The target is the regulatory protein RecX from Bacteroidota, possibly a single domain of it.

Target sequence: MAKQLIYTVKEGKSRGAKYCAMQERSQQQLRDKLYDWGLHGDEVEEVISWLISEDFINEERFAQSYVRGHFRQKKWGRLKIKQGLEQKKISTYCIKIGMKEIDNEAYQDTINSLLEKKWKTLKESNQYIKKQKAVRYLLQKGYESDLVWEAIKKLAD

The binder begins as a helical miniprotein of 79 residues: MSRNERIRFYIERYLRELREAQRRGEISSEFSSELEELRRRFEEYLERHGDSEPDDEELRELFREVTKLHHKVSEELSQ

A model of the two together, with the target as the first chain:
């Protein structure tokens, strides 16, 4: 059987720094990695605090990168992005900072674009049902209900 | 930002977040006692080390304890 990896605090700092340098990491991602490396208890806390103090890990930067990537690449709405950040144990403060990466005009343009695309593909003859289906699609992507309903009102002939 | 400035920034932020959780009644009396002790230690540290650069070891130890408490509270709140 392969020998389990067990690293010292010093090795945890060095490997943790490389891990964080590869891409932005949440503190939870780093903590899980340190456990995989055999560190525990106060050892983990020492490595994490040290990496924060040396600026290898920064949850403001993580949140900003997460928000940009998920909005621009995956077209997620704010509610789904927030839920994802909360699942990664990002604080409300850092989530607020990250959400500033979304330009309000770009957000509205994305809602309109997604609704127009979905509306054109729906083969529903009942206008009320067609609106409900289009709205549900955007709600599932995490867009706010009031914004989606307002946008579809302007779209419908 | 220097290392010490960054550490002080994070201590202040974490203590603020813990204080907000305490105000909302979201932390145990045990953690609340730990929080008040750490706040007191940080205030005393700042009074001793006005304009001069202090012993990094004391500040690092304080930061480790604040980070540990912040994580413990985060785990309870996510249950």
């Amino acid at each position: 059987m392969a020998k389990q990896l067990i690293y010292t605090v010093k090795e945890g700092k060095s490997r943790g720094a490389k891990y964080c340098a590869m891409q932005e990491r949440s503190q939870q991602q780093l903590r899980d990695k340190l456990y995989d490396w055999g560190l525990h208890g106060d050892e983990v806390e020492e490595v994490i605090s040290w990496l924060i103090s040396e600026d290898f890990i920064n949850e403001e930067r993580f949140a900003q990168s997460y928000v940009r990537g998920h909005f621009r690449q995956k077209k997620w709405g704010r509610l789904k992005i927030k839920q994802g950040l909360e699942q990664k144990k990002i604080s409300t403060y850092c989530i607020k900072i990250g959400m500033k990466e979304i330009d309000n005009e770009a957000y509205q343009d994305t809602i309109n674009s997604l609704l127009e695309k979905k509306w054109k593909t729906l083969k529903e003859s009942n206008q009320y049902i067609k609106k409900q289906k289009a709205v549900r699609y955007l709600l599932q992507k995490g867009y706010e209900s009031d914004l989606v309903w307002e946008a579809i009102k302007k779209l419908a002939d | 930002m220097s290392r010490n400035e960054r550490i002080r920034f994070y201590i202040e932020r974490y203590l603020r977040e813990l204080r907000e959780a305490q105000r909302r009644g979201e932390i145990s009396s045990e953690f609340s006692s730990e929080l008040e002790e750490l706040r007191r230690r940080f205030e005393e540290y700042l009074e001793r080390h006005g304009d001069s650069e202090p012993d990094d070891e004391e500040l690092r130890e304080l930061f480790r304890e604040v980070t540990k408490l912040h994580h413990k509270v985060s785990e309870e709140l996510s249950q």

The site is largely helical. It includes the target's acidic E45, E46, E54, D55 and E60, hydrophobic W50 and I52 beside S49 and S53, basic R31 and K89, and polar Q27, S91 and Y93, which the binder meets with its first and third helices. All structures and outcomes here are computed, and none has been measured. Each mutant carries edits to the working design, meaning the best binder so far.

What happens with R64Q and K68N, both in helix 3?

Prediction: The mutant underperforms badly in silico. Binder R64 lay against target E46, while K68 paired with target D42 and touched E45. With neutral amides there, no reliable binding mode emerges, perhaps because this acidic patch favors positive charge.

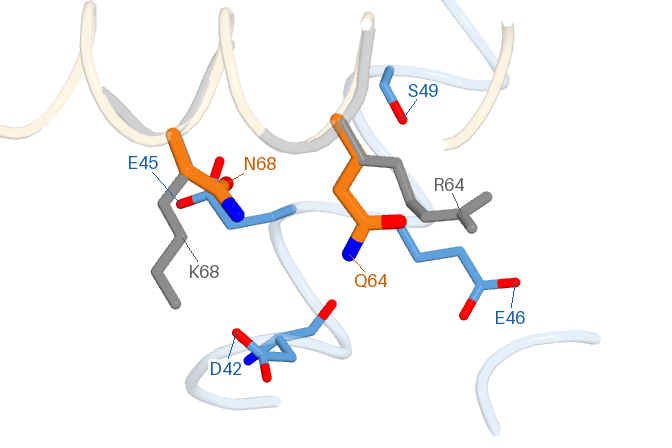
R64Q and K68N on the earlier pose near target D42, E45 and E46, with old side chains gray, new ones orange and target residues blue. Each close-up shows one of several predicted models, with close polar atoms joined by dashes; the text follows the consensus of the predictions, so the two can differ.

How do F9Y and R13S fare in helix 1?

Prediction: They fall far behind the working design, and the complex becomes uncertain. Binder F9 only grazed target E60 and Y93, whereas R13 formed a salt bridge with the first and rested on the second. Serine is probably too short for either contact.

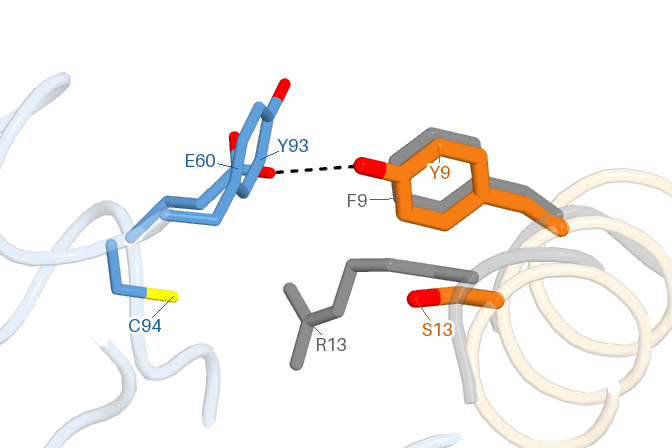
F9Y and R13S beside target E60, Y93 and C94.

What about R6N in helix 1 with F63W in helix 3?

Prediction: This pair underperforms heavily and cannot be placed with confidence. Binder R6 bonded to the target's S53 backbone and paired with its D55, and F63 covered target S49 and I52. Lost charge or added bulk could be responsible.

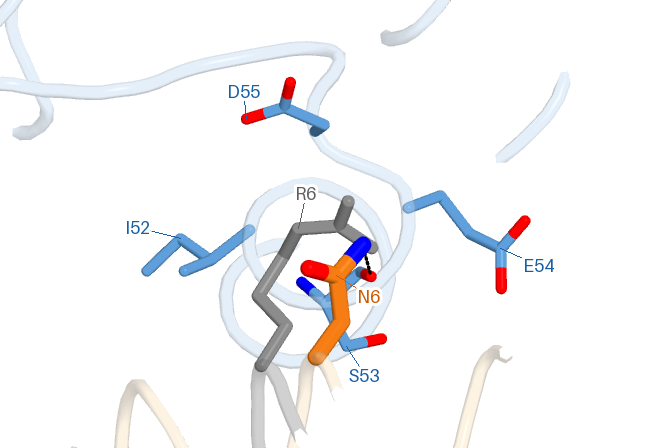
R6N near target S53 and D55.

What follows from I7Y in helix 1 and K68D in helix 3?

Prediction: A large drop follows, with no dependable pose. Binder I7 sat against target S53, where tyrosine may be too big, and aspartate at 68 would bring negative charge toward target D42 and E45.

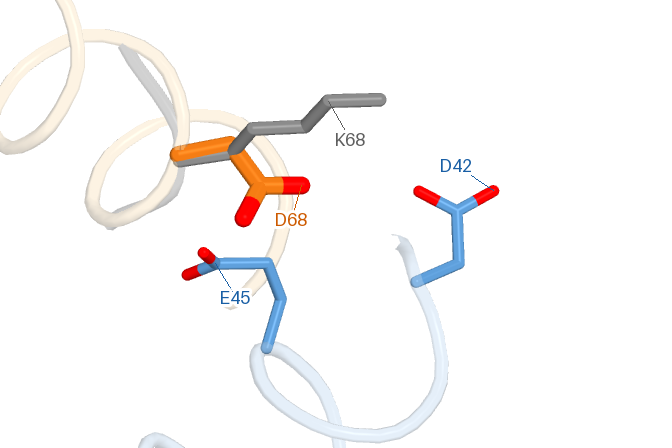
K68D overlaid on the earlier pose, with target D42 and E45.

How does helix 3 take R64Y with K68R?

Prediction: The mutant underperforms in silico. Binder R68 keeps lysine's contacts, and Y64 goes beyond target E46 to touch E45 and hydrogen-bond to D42. These contacts do not explain the decline, though losing a positive charge among acids may matter.

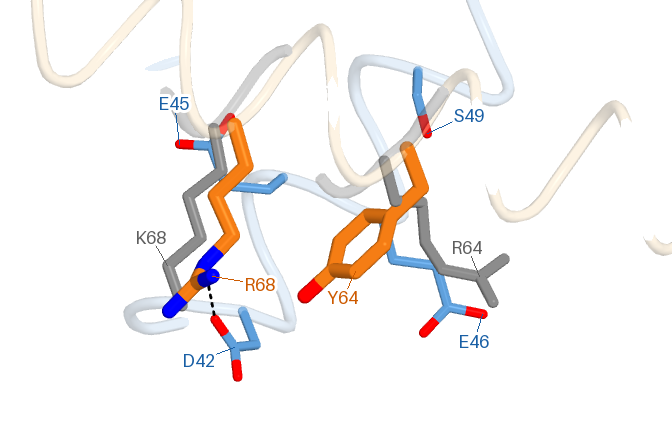
R64Y and K68R facing target D42, E45 and E46.

What do Y10F in helix 1 and H71Y in helix 3 do together?

Prediction: They underperform by a wide margin, leaving the binder's placement unclear. Binder Y10 leaned on target I52, and H71 hydrogen-bonded to target R31. The larger ring at 71 may spoil that bond, but neither edit is isolated.

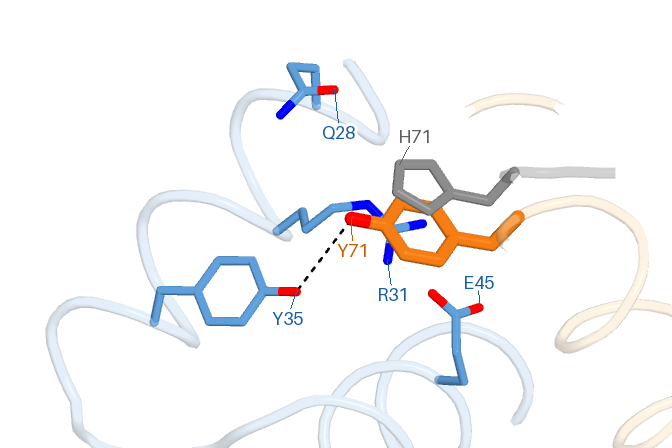
H71Y among target Q28, R31, Y35 and E45.

And Y10H alone?

Prediction: It performs about level with the working design and is not adopted. Histidine rests on target I52 as tyrosine did, suggesting that a smaller ring can serve here.

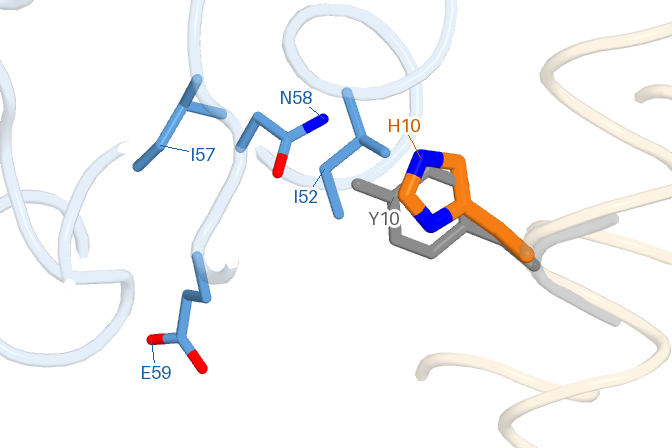
Y10H beside target I52, I57 and N58.

What comes of R6V and E17T in helix 1?

Prediction: The mutant greatly underperforms and settles into a different pose. Binder V6 merely brushes target Q27 and I52, in place of arginine's bonds to S53 and D55, and T17 loses glutamate's hydrogen bond to target S91. The longer polar side chains may help set the helix's position.

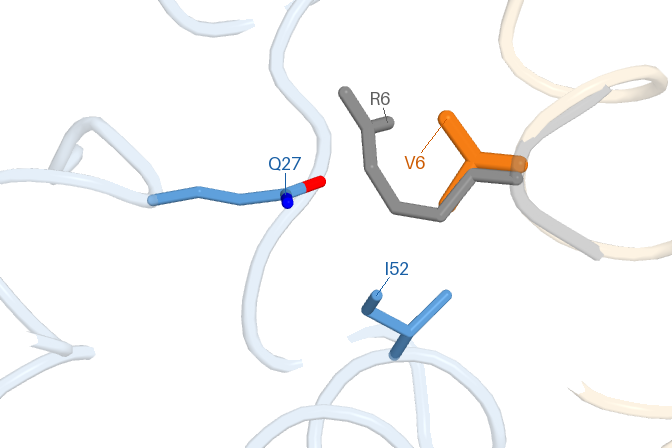
R6V near target Q27 and I52, with the old binder laid onto the new pose.

How does R6N behave alongside R64H?

Prediction: It lands far below the working design, without a trustworthy pose. The binder gives up arginines facing target D55 and E46, which plausibly weakens the predicted attraction on both helices.

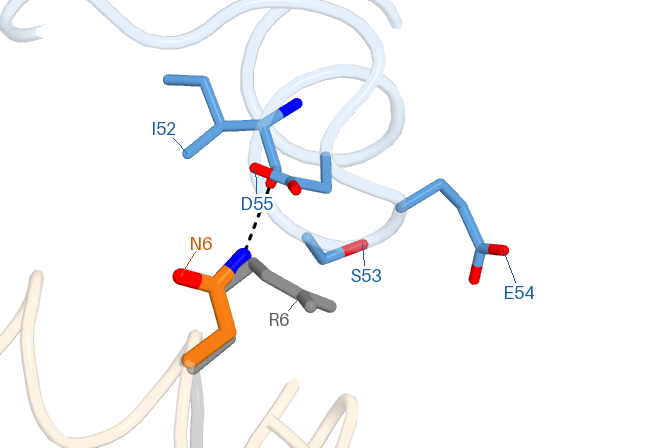
R6N with target I52, S53, E54 and D55.

What if R13H is combined with H71E?

Prediction: The combination underperforms severely, and its docking is unresolved. Histidine at 13 is unlikely to preserve the salt bridge to target E60. Glutamate at 71 could in principle pair with target R31, but that does not rescue this mutant.

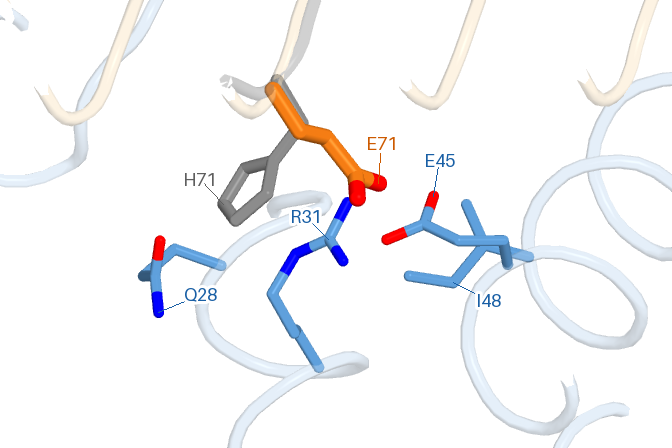
H71E superimposed on the earlier pose, near target Q28, R31 and E45.

Where do F63T and T67I, a turn apart in helix 3, leave the binder?

Prediction: They leave it much worse in silico, with no clear binding mode. Binder T67 only skimmed target E45, I48 and S49. Enlarging it apparently cannot offset removing the F63 ring from target S49 and I52, or does harm itself.

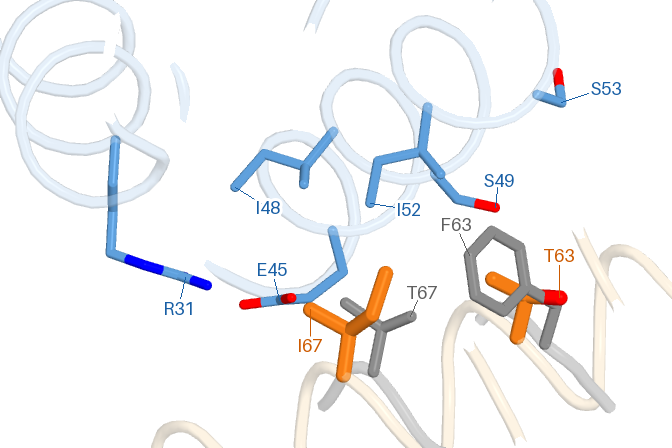
F63T and T67I opposite target I48, S49 and I52.

What does H71Q do by itself?

Prediction: This single edit underperforms sharply, and the pose becomes unreliable. Glutamine can also hydrogen-bond, so the contact with target R31 probably depends on the shape of histidine's ring as well as its polarity.

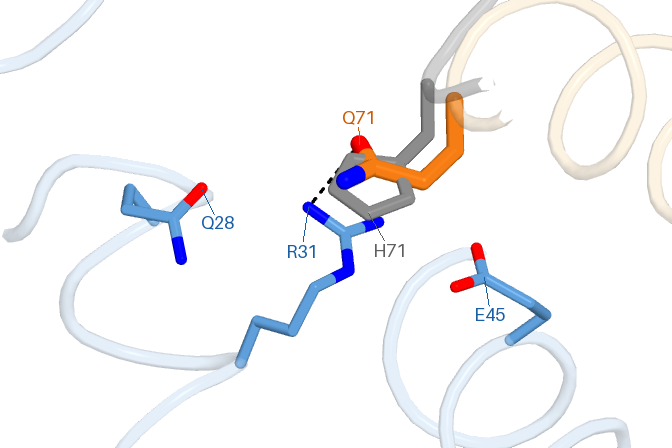
H71Q near target Q28, R31 and E45.

How about S2T, in the opening loop, with R13L?

Prediction: The mutant underperforms. Binder position 2 makes no lasting contact either way. L13 still touches target Y93 but cannot pair with E60, so the missing salt bridge is the likelier cause.

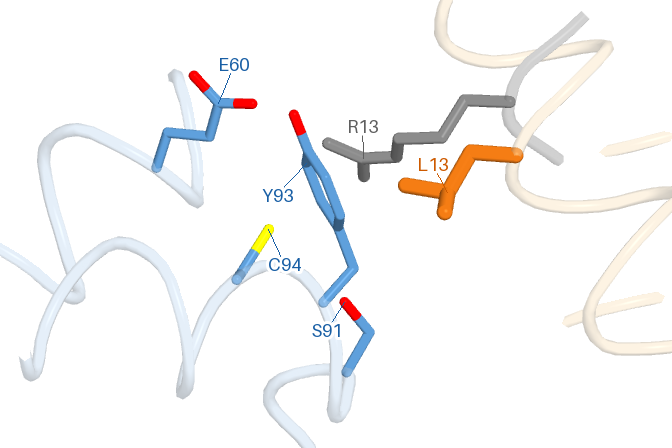
R13L beside target E60 and Y93.

What is the effect of R60F in helix 3?

Prediction: It outperforms the starting binder in silico and becomes the working design. Arginine hardly reached target W50, S53 and E54, whereas phenylalanine nestles against target E46, S49 and W50. The ring likely suits the nonpolar surface of that tryptophan. Binder R64 also gains a salt bridge to target E46.

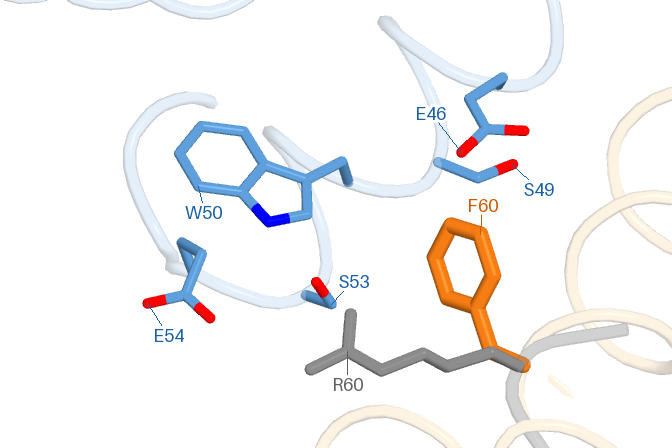
R60F with target E46, S49 and W50.

What results from I7T with F60L?

Prediction: The pair underperforms the new working design. Binder I7 sat on target S53 and F60 on target E46, S49 and W50, but both replacements only graze S53. Smaller side chains seem to leave this surface underfilled.

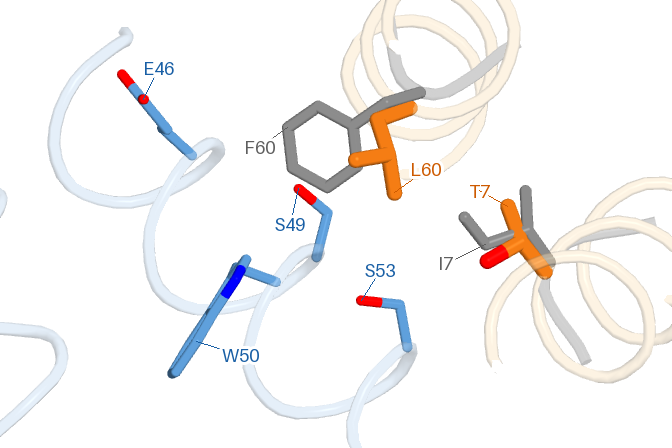
I7T and F60L near target S49, W50 and S53.

How does F9Y do when paired with R64K?

Prediction: This mutant outperforms the working design, and both edits are kept. With its added hydroxyl, binder Y9 hydrogen-bonds to target E60 and Y93, while K64 retains the salt bridge to target E46. The new bonds are a plausible but unisolated cause. They also hint that R13S was the problem in the earlier F9Y mutant.

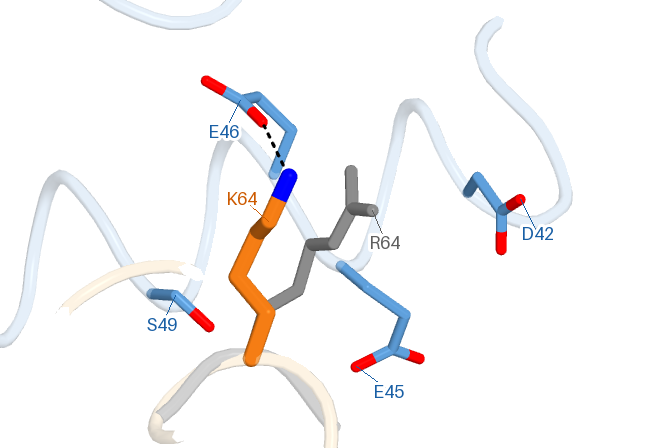
R64K facing target D42, E45 and E46.

What happens when helix 1 carries R3T and Y9L?

Prediction: Performance drops steeply, and no convincing complex is found. Binder R3 hydrogen-bonded to target S53 and paired with E54. Threonine lacks its reach and charge, and leucine cannot make tyrosine's hydrogen bonds, so either loss could count.

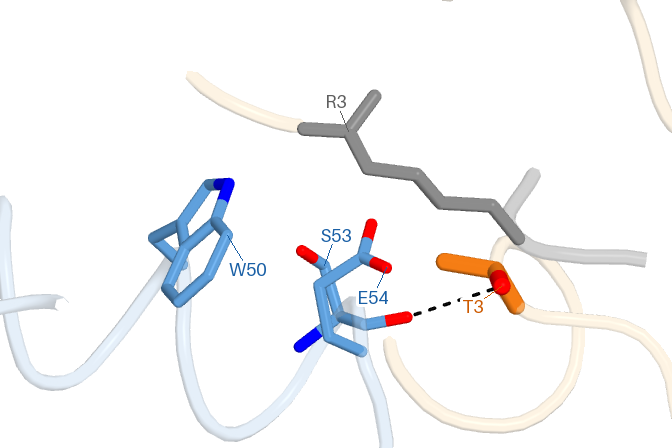
R3T beside target W50, S53 and E54.

What about S74M and S78A, toward the C-terminal end of helix 3?

Prediction: Together they outperform the working design and are carried forward. Both serines scarcely met target K89. Now binder M74 lies against target S91, and A78 against K89. The added packing appears to outweigh the loss of salt bridges from binder K68 to target D42 and from binder E75 to target K89.

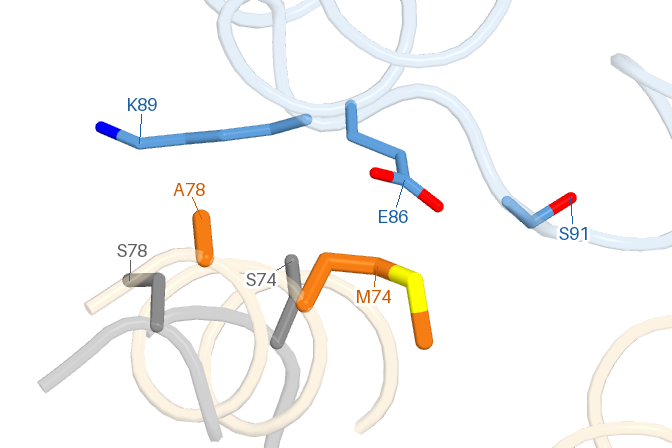
S74M and S78A near target E86, K89 and S91.

How do H71E and A78L fare together?

Prediction: They underperform greatly in silico. Binder E71 trades histidine's hydrogen bond and packing for a salt bridge with target R31, L78 still touches target K89, and binder E17 loses its bond to target S91. As with H71Q, the missing ring may be the cause, though leucine's bulk could contribute.

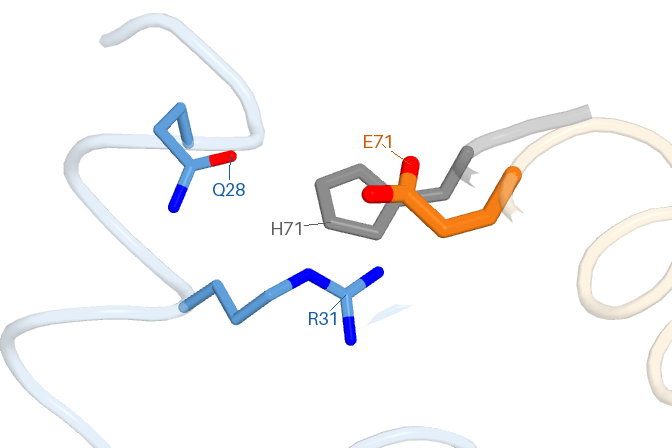
H71E with target Q28 and R31.

The best design carries F9Y, R60F, R64K, S74M and S78A. It far outperforms the start in silico and has a confidently predicted interface.

Final sequence: MSRNERIRYYIERYLRELREAQRRGEISSEFSSELEELRRRFEEYLERHGDSEPDDEELFELFKEVTKLHHKVMEELAQ

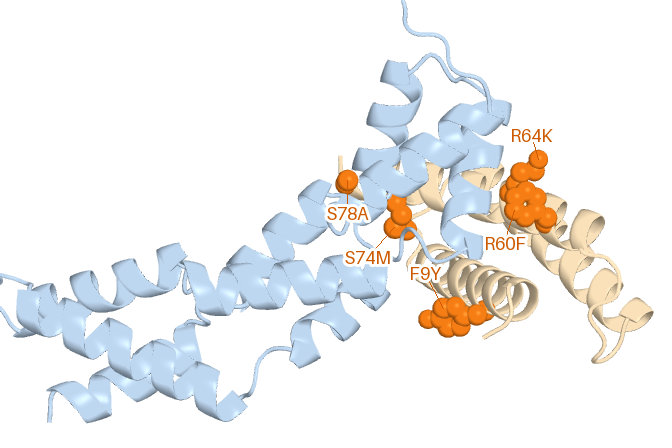
The whole final complex, with the target pale blue, the binder pale orange and side chains that differ from the start as orange spheres.

On binder helix 3, the predictions favor phenylalanine at 60 against target S49 and W50, and histidine at 71 against target R31, each supported by a single edit. Paired edits suggest keeping F63 over target S49 and I52, a positive residue at 64 beside target E46, and nonpolar M74 and A78 against target S91 and K89.

On helix 1, they favor arginines at 3, 6 and 13, which reach target E54, D55 and E60, and tyrosine at 9 to bond with target E60 and Y93. Binder I7 covers target S53, and either tyrosine or histidine at 10 serves against target I52. Binder Y14 and E17 supply hydrogen bonds to target Q27 and S91, although Y14 is never varied.

The predictions disfavor mutants that remove those arginines, shrink the rings at 60 or 63, put an acid at 68 or replace H71, even with a residue that forms a salt bridge. In the models, this target wants well-fitted rings on its nonpolar patch, with long positive side chains reaching the acids around it.